The target was a P2-like prophage tail protein X from Novispirillaceae, possibly just one domain of it, and the binder was a 118-residue nanobody. The site combined a helix, neighbouring strands and a long loop running to the end of the target chain.

Target sequence: MRTYAVDQDGIRLDRVVLDAYGTLAGAYEAVIEANPGLAGRIQALMAGDVVNLPSLPNPVQGAALPQRLFD

Starting nanobody: QVQLQESGGGLVQAGGSLRLSCAASGYSIRFWDMGWYRQAPGKEREFVAAISDDGRTKYADSVKGRFTISRDNAKNTVYLQMNSLKPEDTAVYYCAAESIFLPGYLYWGQGTQVTVSS

A model of the two together, with the target as the first chain:
């Protein structure tokens, strides 16, 4: 799990999730659960907030074998 | 929503150089491992090069010393500099992206043709 340190006021949590995961589906809820202290500020984070970004299991099953660019 | 667009392909004589670009949209590549694969007609898609979110690189043996992968996070773009090109480098080159937070799920571009004539 890596963290994202917010460096400006007004950053939206959903933008952070899109930048980190490429999608909101499943990822947004996981990030909210990993950051209970941010719930009141998800529309406008504050400088100094730390956002935990969990690694999620691959959501695709069955059709294609997983590939990794790095081990 | 994640989209990758390759460019810079074309026809080049053996010994020549090309630089491929992969422009990403819908996300920021800052958390992403990025890479290049290629596929020649009648062959399987094969790994060419990758660059991690923190800048580590790896290359297929067949391209080491000739190809250089780089990233420019401010431009949301990944590059493949291809030098000393050989006819066996002829292929469609695909950009690939993998979020470090969603391991095992690769997003793919549509590909750009590179043709190396002898």
């Amino acid at each position: 799990m890596r963290t994202y340190a917010v460096d400006q006021d007004g950053i939206r949590l959903d933008r952070v999730v899109l930048d980190a995961y490429g999608t909101l589906a499943g990822a947004y809820e996981a990030v909210i659960e990993a950051n209970p202290g941010l719930a009141g500020r998800i529309q406008a984070l504050m400088a100094g907030d730390v956002v935990n970004l969990p690694s999620l299991p691959n959501p695709v099953q069955g059709a294609a074998l997983p590939q990794r660019l790095f081990d | 929503q994640v989209q990758l667009q390759e460019s810079g392909g074309g026809l080049v004589q053996a010994g020549g150089s090309l630089r491929l670009s992969c422009a990403a949209s819908g996300y920021s590549i800052r958390f992403w491992d990025m890479g290049w694969y290629r596929q020649a007609p009648g062959k399987e898609r094969e790994f060419v090069a990758a660059i991690s979110d923190d800048g580590r690189t790896k290359y297929a043996d067949s391209v080491k010393g000739r190809f250089t992968i780089s990233r420019d996070n401010a431009k949301n773009t990944v590059y493949l500099q291809m030098n000393s090109l050989k006819p066996e480098d002829t292929a469609v080159y695909y950009c690939a992206a993998e979020s470090i937070f969603l391991p095992g799920y690769l997003y793919w571009g549509q590909g750009t043709q590179v043709t190396v004539s002898s």

Numbering runs sequentially along each chain, without an antibody scheme. All structures and outcomes here were computed, and none was confirmed by experiment.

At the start, the nanobody's CDR1 lay against target Y4 and the stretch from D19 to G22. CDR2 met target R2, L69 and F70, while CDR3 reached across R2, A20, Y21 and residues from L53 to L69.

## Variant 1: position 30

The first change was R to S at position 30 in CDR1, where the arginine had rested against target Y4. The variant was expected to bind about as well as the starting design, which was kept.

Serine made no lasting target contact. Binder S28, F31 and Y105 also lost contacts, while binder Y107 gained a hydrogen bond to the backbone of target Y21. The arginine's contact with Y4 probably contributed little.

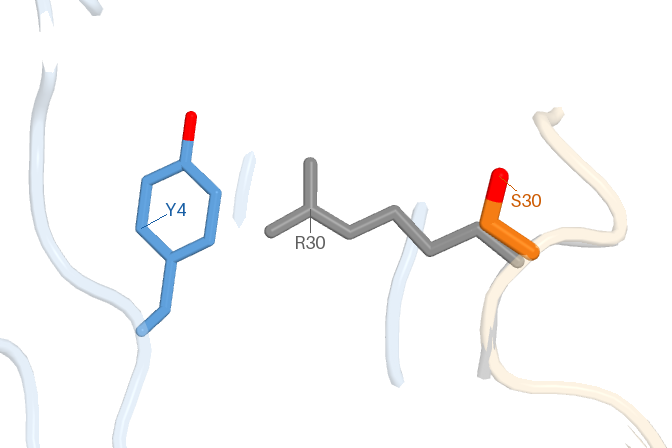
R to S at position 30 beside target Y4, with the old side chain in gray, the new one in orange and the target in blue. Each close-up shows one of several predicted models, with close polar atoms joined by dashes; the text follows the consensus of the predictions, so the two can differ.

## Variant 2: position 30

The same arginine, still lying against target Y4, was changed from R to K at position 30. Predicted binding was essentially unchanged, and the starting design stayed.

Lysine kept the positive charge but found no stable partner. With serine and lysine both tolerated, neither charge nor length appeared to matter much here.

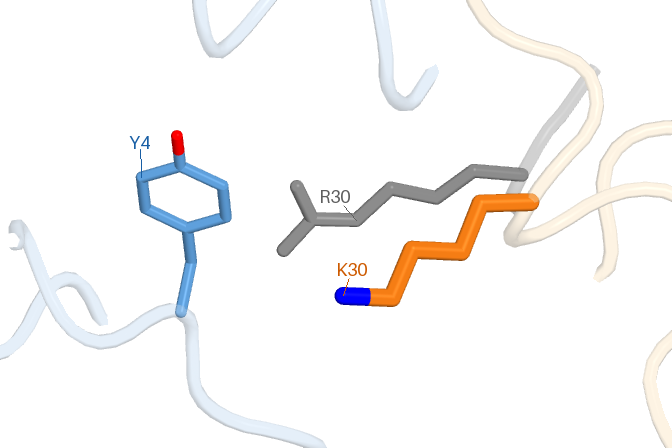
R to K at position 30, shown with target Y4.

## Variant 3: position 58

In CDR2, K to M at position 58 replaced a lysine that touched target F70 and hydrogen-bonded to the backbone of target L69. The result was expected to be neither a stronger nor a weaker binder, so it was not carried forward.

Methionine kept the F70 contact without the hydrogen bond, and binder L106 picked up target L69. A nonpolar chain of similar length seemed able to do the useful part of the lysine's job.

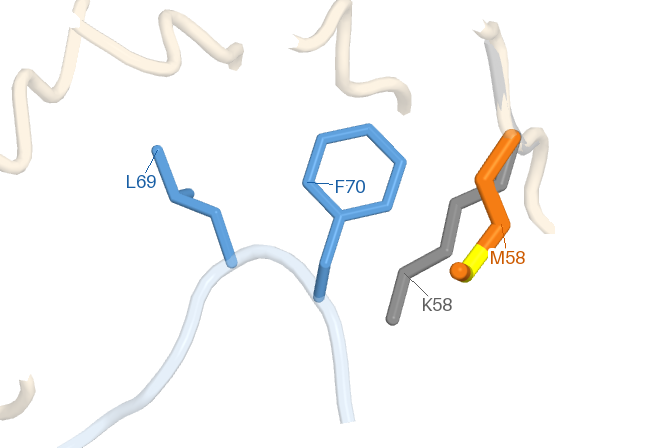
K to M at position 58, with target L69 and F70.

## Variant 4: position 50

Next came A to V at position 50, a CDR2 alanine in contact with target L69 and F70. This variant was expected to be a stronger binder and became the best design so far.

Valine met the same residues, and its extra methyl groups probably filled the space against them more snugly. CDR1 shifted too: binder Y27 reached target D19, S28 formed a backbone-to-backbone hydrogen bond with D19, and W32 bonded to the backbone of target A20. Binder K58 lost its hydrogen bond and Y105 its contact with target V60, so the effect may not have been purely local.

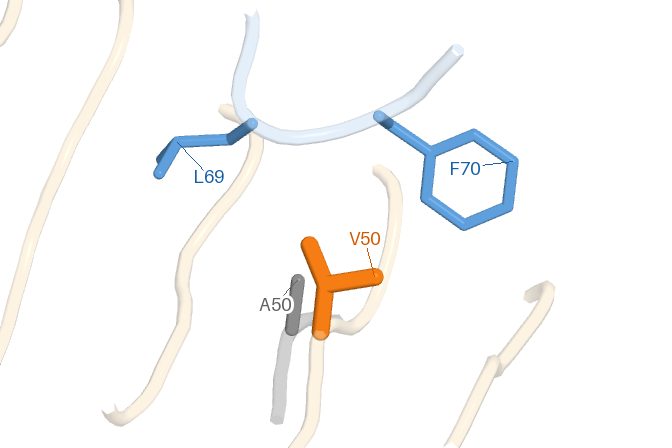
A to V at position 50, with target L69 and F70.

## Variant 5: position 27

On the V50 background, Y to I at position 27 replaced a CDR1 tyrosine that leaned on target D19. A much stronger binder was expected from this change, and it was carried forward.

Isoleucine only grazed target R15, L18, D19 and G22. The backbone of binder G26 gained a hydrogen bond to target R15, while binder W32 lost its bond to target A20. These contacts did not fully explain so large a gain, though the smaller side chain may have let CDR1 settle better against the helix.

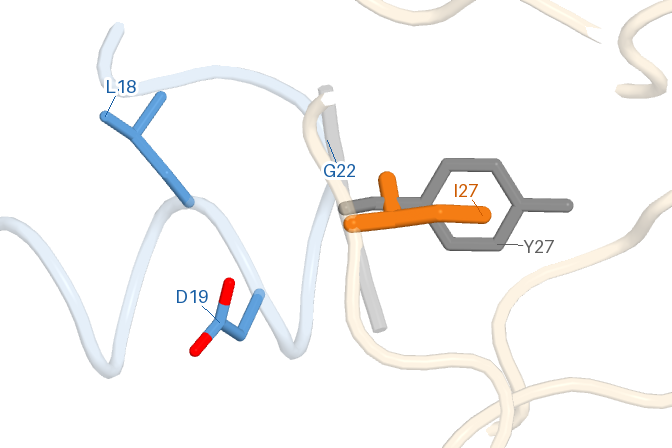
Y to I at position 27, near target L18, D19 and G22.

## Variant 6: position 28

Binder S28 sat against target D19, with a hydrogen bond joining their backbones. With S to T at position 28, the design was expected to be a far weaker binder than the best so far, so serine stayed.

Threonine kept those interactions and even added a hydrogen bond to D19, while binder I100 lost touch with target R2. The local contacts offered no clear explanation. Branching near the backbone may have strained the loop, and an extra hydrogen bond was evidently no guarantee of a better prediction.

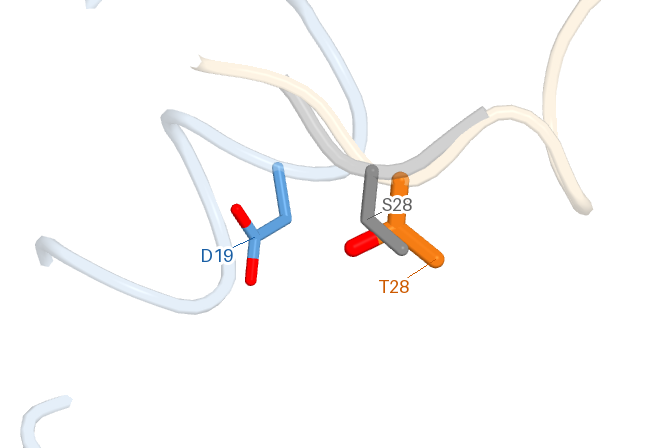
S to T at position 28, with target D19.

## Variant 7: position 100

In CDR3, I to Q at position 100 replaced an isoleucine that lay against target R2. The variant was expected to be a weaker binder and was set aside.

Glutamine merely brushed target R2, S55 and R68. Although arginine is charged at its tip, its stem is nonpolar, and a compact hydrophobic side chain probably suited that surface better than a flexible amide.

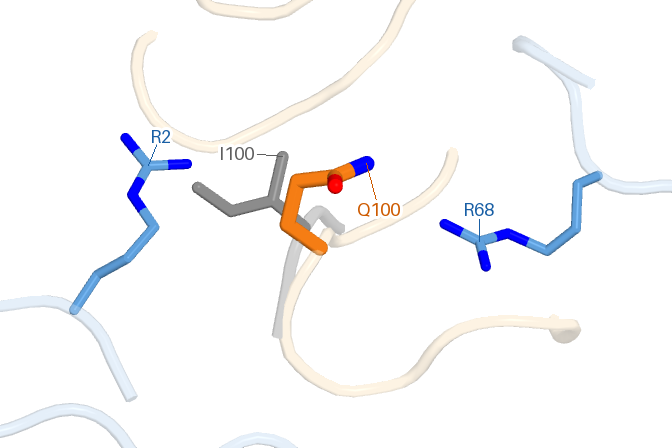
I to Q at position 100, with target R2 and R68.

## Variant 8: position 32

The CDR1 tryptophan changed by W to F at position 32 had covered target A20, Y21 and G22 and hydrogen-bonded to the backbone of D19. Expected binding stayed about level, and tryptophan was retained.

Phenylalanine kept A20 and Y21 but could not donate the hydrogen bond. Binder S99 gained contact with target Y21, and binder Y107 touched target G22 and bonded to the Y21 backbone. A nonpolar ring seemed sufficient, perhaps with help from those neighbours.

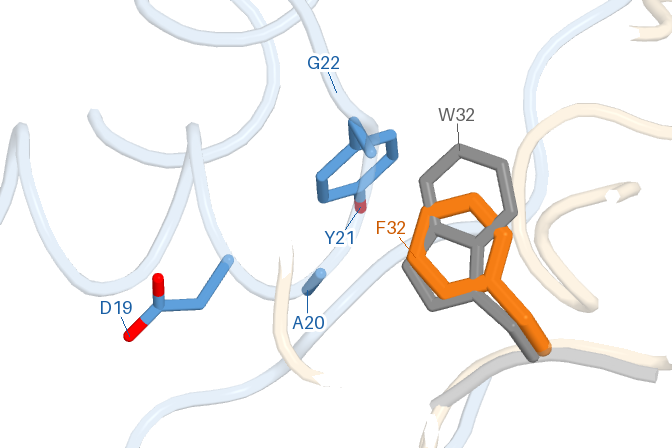
W to F at position 32, with target D19, A20, Y21 and G22.

## Variant 9: position 31

Binder F31 in CDR1 touched target Y4, D19 and A20. Changing F to P at position 31 gave what was expected to be a much weaker binder, and phenylalanine stayed.

The complex could not be modelled reliably, so no new contacts could be assigned. Proline removes the aromatic ring and restricts the backbone, and either effect could have upset this part of CDR1.

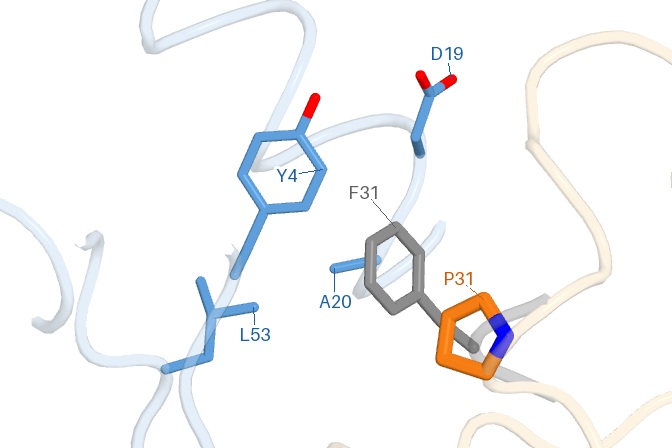
F to P at position 31, with target Y4, D19, A20 and L53.

## Variant 10: position 97

At the base of CDR3, A to P at position 97 replaced an alanine that had only marginal contact with target L69. This design was expected to be a far weaker binder and was dropped.

No trustworthy binding arrangement emerged. Since alanine offered so little direct contact, the likely cause was structural: proline lacks a backbone NH and could have distorted the strand leading into CDR3.

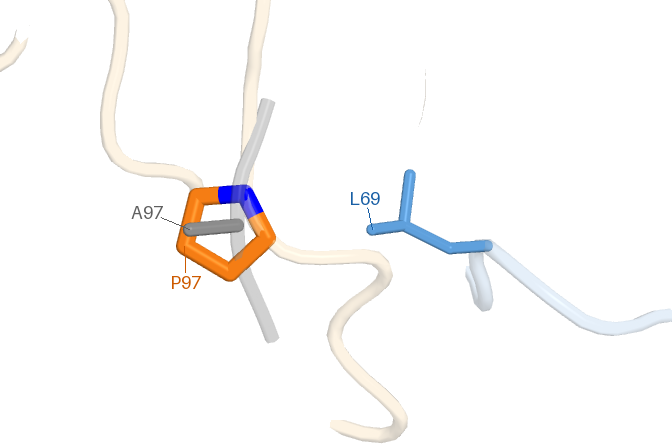
A to P at position 97 near target L69, with the variant overlaid on the earlier design's pose.

## Variant 11: position 32

W to H at position 32 revisited the tryptophan that spanned target A20 to G22 and bonded to the D19 backbone. Here a weaker binder was expected, so the best design so far stood.

Histidine only skimmed D19 and A20, and binder G26 lost its bond to target R15. Binder Y107 made the same new contacts as in the phenylalanine variant, but these apparently were not enough. The position seemed to need a larger, more hydrophobic ring than histidine's.

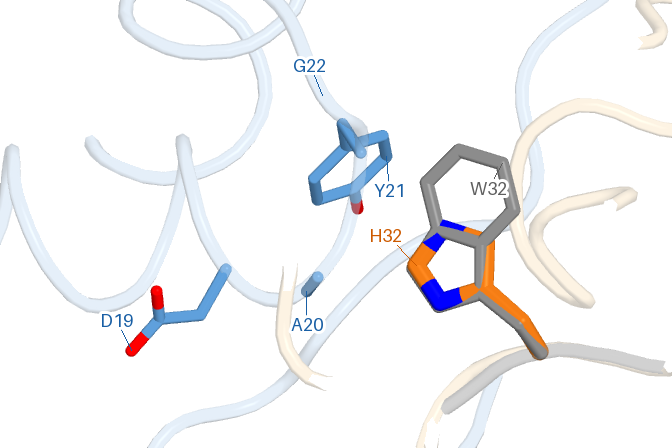
W to H at position 32, with target D19, A20, Y21 and G22.

## Variant 12: position 26

Binder G26 in CDR1 hydrogen-bonded through its backbone to target R15. G to Y at position 26 made no appreciable difference to expected binding, and glycine was kept.

Tyrosine preserved the bond and added no other contact. Because the interaction used the main chain, the side chain probably mattered little.

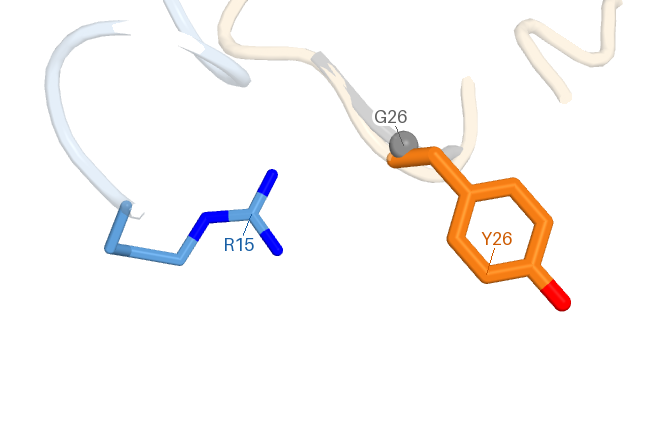
G to Y at position 26, with target R15.

## Variant 13: position 96

A to W at position 96 replaced an alanine at the base of CDR3 that touched target L69. The design was expected to be a weaker binder than the best so far and went no further.

Tryptophan held no consistent target contact. Binder Y37 lost L69, and binder E98 lost both its packing against target R68 and its hydrogen bond to the L69 backbone. The bulky ring probably crowded the space where the target's tail had rested.

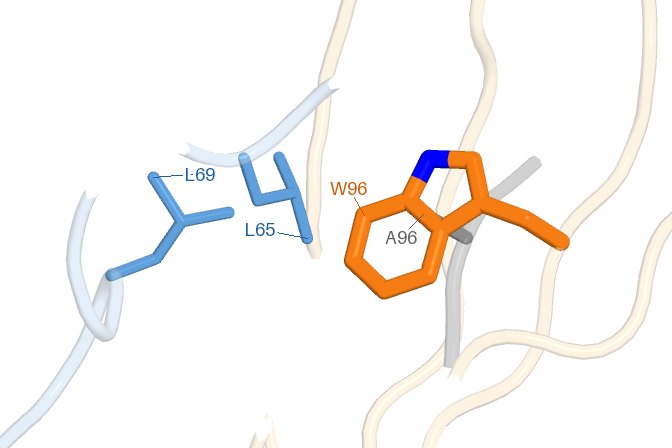
A to W at position 96, with target L65 and L69.

## Variant 14: position 31

F to W at position 31 replaced the phenylalanine lying against target Y4, D19 and A20. Expected to be a stronger binder, this variant became the best design so far.

Tryptophan kept Y4 and A20, gave up D19 and reached target L53, while binder R30 lost its packing against Y4. The broader ring probably covered this hydrophobic patch more fully, consistent with the poor prediction when proline removed the ring.

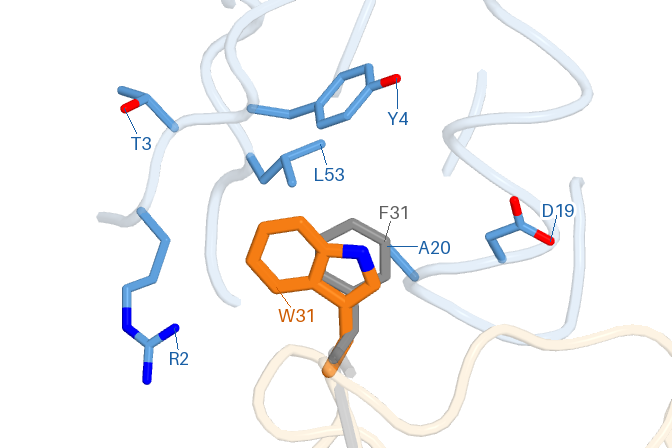
F to W at position 31, with target R2, T3, Y4, D19, A20 and L53.

## Variant 15: position 105

In the design now carrying W31, Y to K at position 105 replaced a CDR3 tyrosine resting on target V60. The two versions were expected to bind about equally, so tyrosine remained.

Lysine made only glancing contact with target N58. The V60 contact, which had come and gone in earlier variants, appeared to be peripheral.

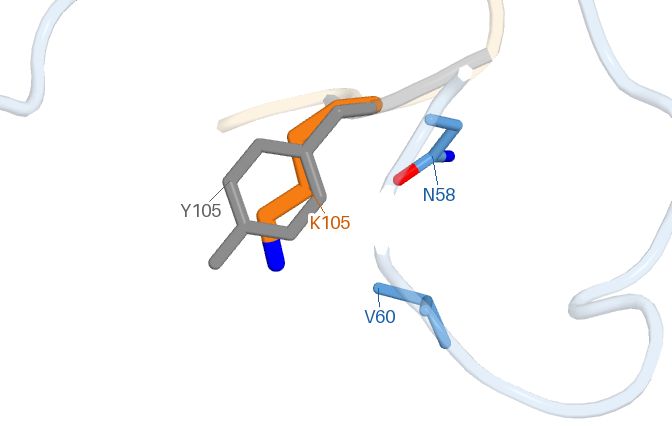
Y to K at position 105, with target N58 and V60.

## Variant 16: position 30

R to Y at position 30 replaced an arginine that by now only brushed target Y4. The variant was expected to be a comparable binder and was not adopted.

Tyrosine just grazed target R2. Like serine and lysine, it found no firm partner, suggesting that this position lay at the interface's edge.

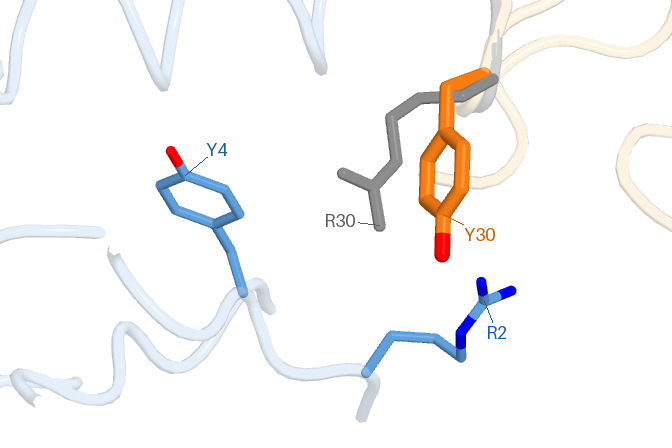
R to Y at position 30, with target R2 and Y4.

## The best design and what the target favored

The best design overall combined A to V at position 50, Y to I at position 27 and F to W at position 31. It was expected to be a much stronger binder than the starting nanobody, and its interface was modelled with confidence.

Final sequence: QVQLQESGGGLVQAGGSLRLSCAASGISIRWWDMGWYRQAPGKEREFVAVISDDGRTKYADSVKGRFTISRDNAKNTVYLQMNSLKPEDTAVYYCAAESIFLPGYLYWGQGTQVTVSS

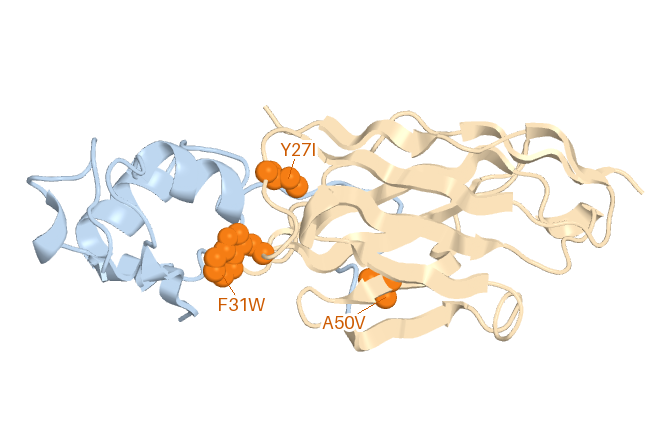
The whole final complex, with the target in pale blue, the binder in pale orange and the side chains that differ from the start as orange spheres.

The predictions favored hydrophobic side chains sized to each patch. Binder position 31 did best with tryptophan against target Y4, A20 and L53, and position 32 with tryptophan or phenylalanine over target A20 and Y21. Target L69 and F70 suited valine at binder position 50, with alanine at 96 leaving room for L69. Isoleucine was preferred to tyrosine at binder position 27, beside the helix, and to glutamine at 100, against target R2.

The modelled interface also included salt bridges from binder D53 to target R2 and from binder E98 to target R68, while binder F101 contacted target R2, A20, Y21 and L53. These binder positions were never varied, so their importance remained untested. Binder positions 26, 30, 58 and 105 tolerated the changes tried but gained nothing.

The predictions argued against proline at binder positions 31 and 97, a bulky ring at 96, and the more polar histidine at 32 or glutamine at 100. Beside target D19, they strongly favored keeping serine rather than threonine at binder position 28.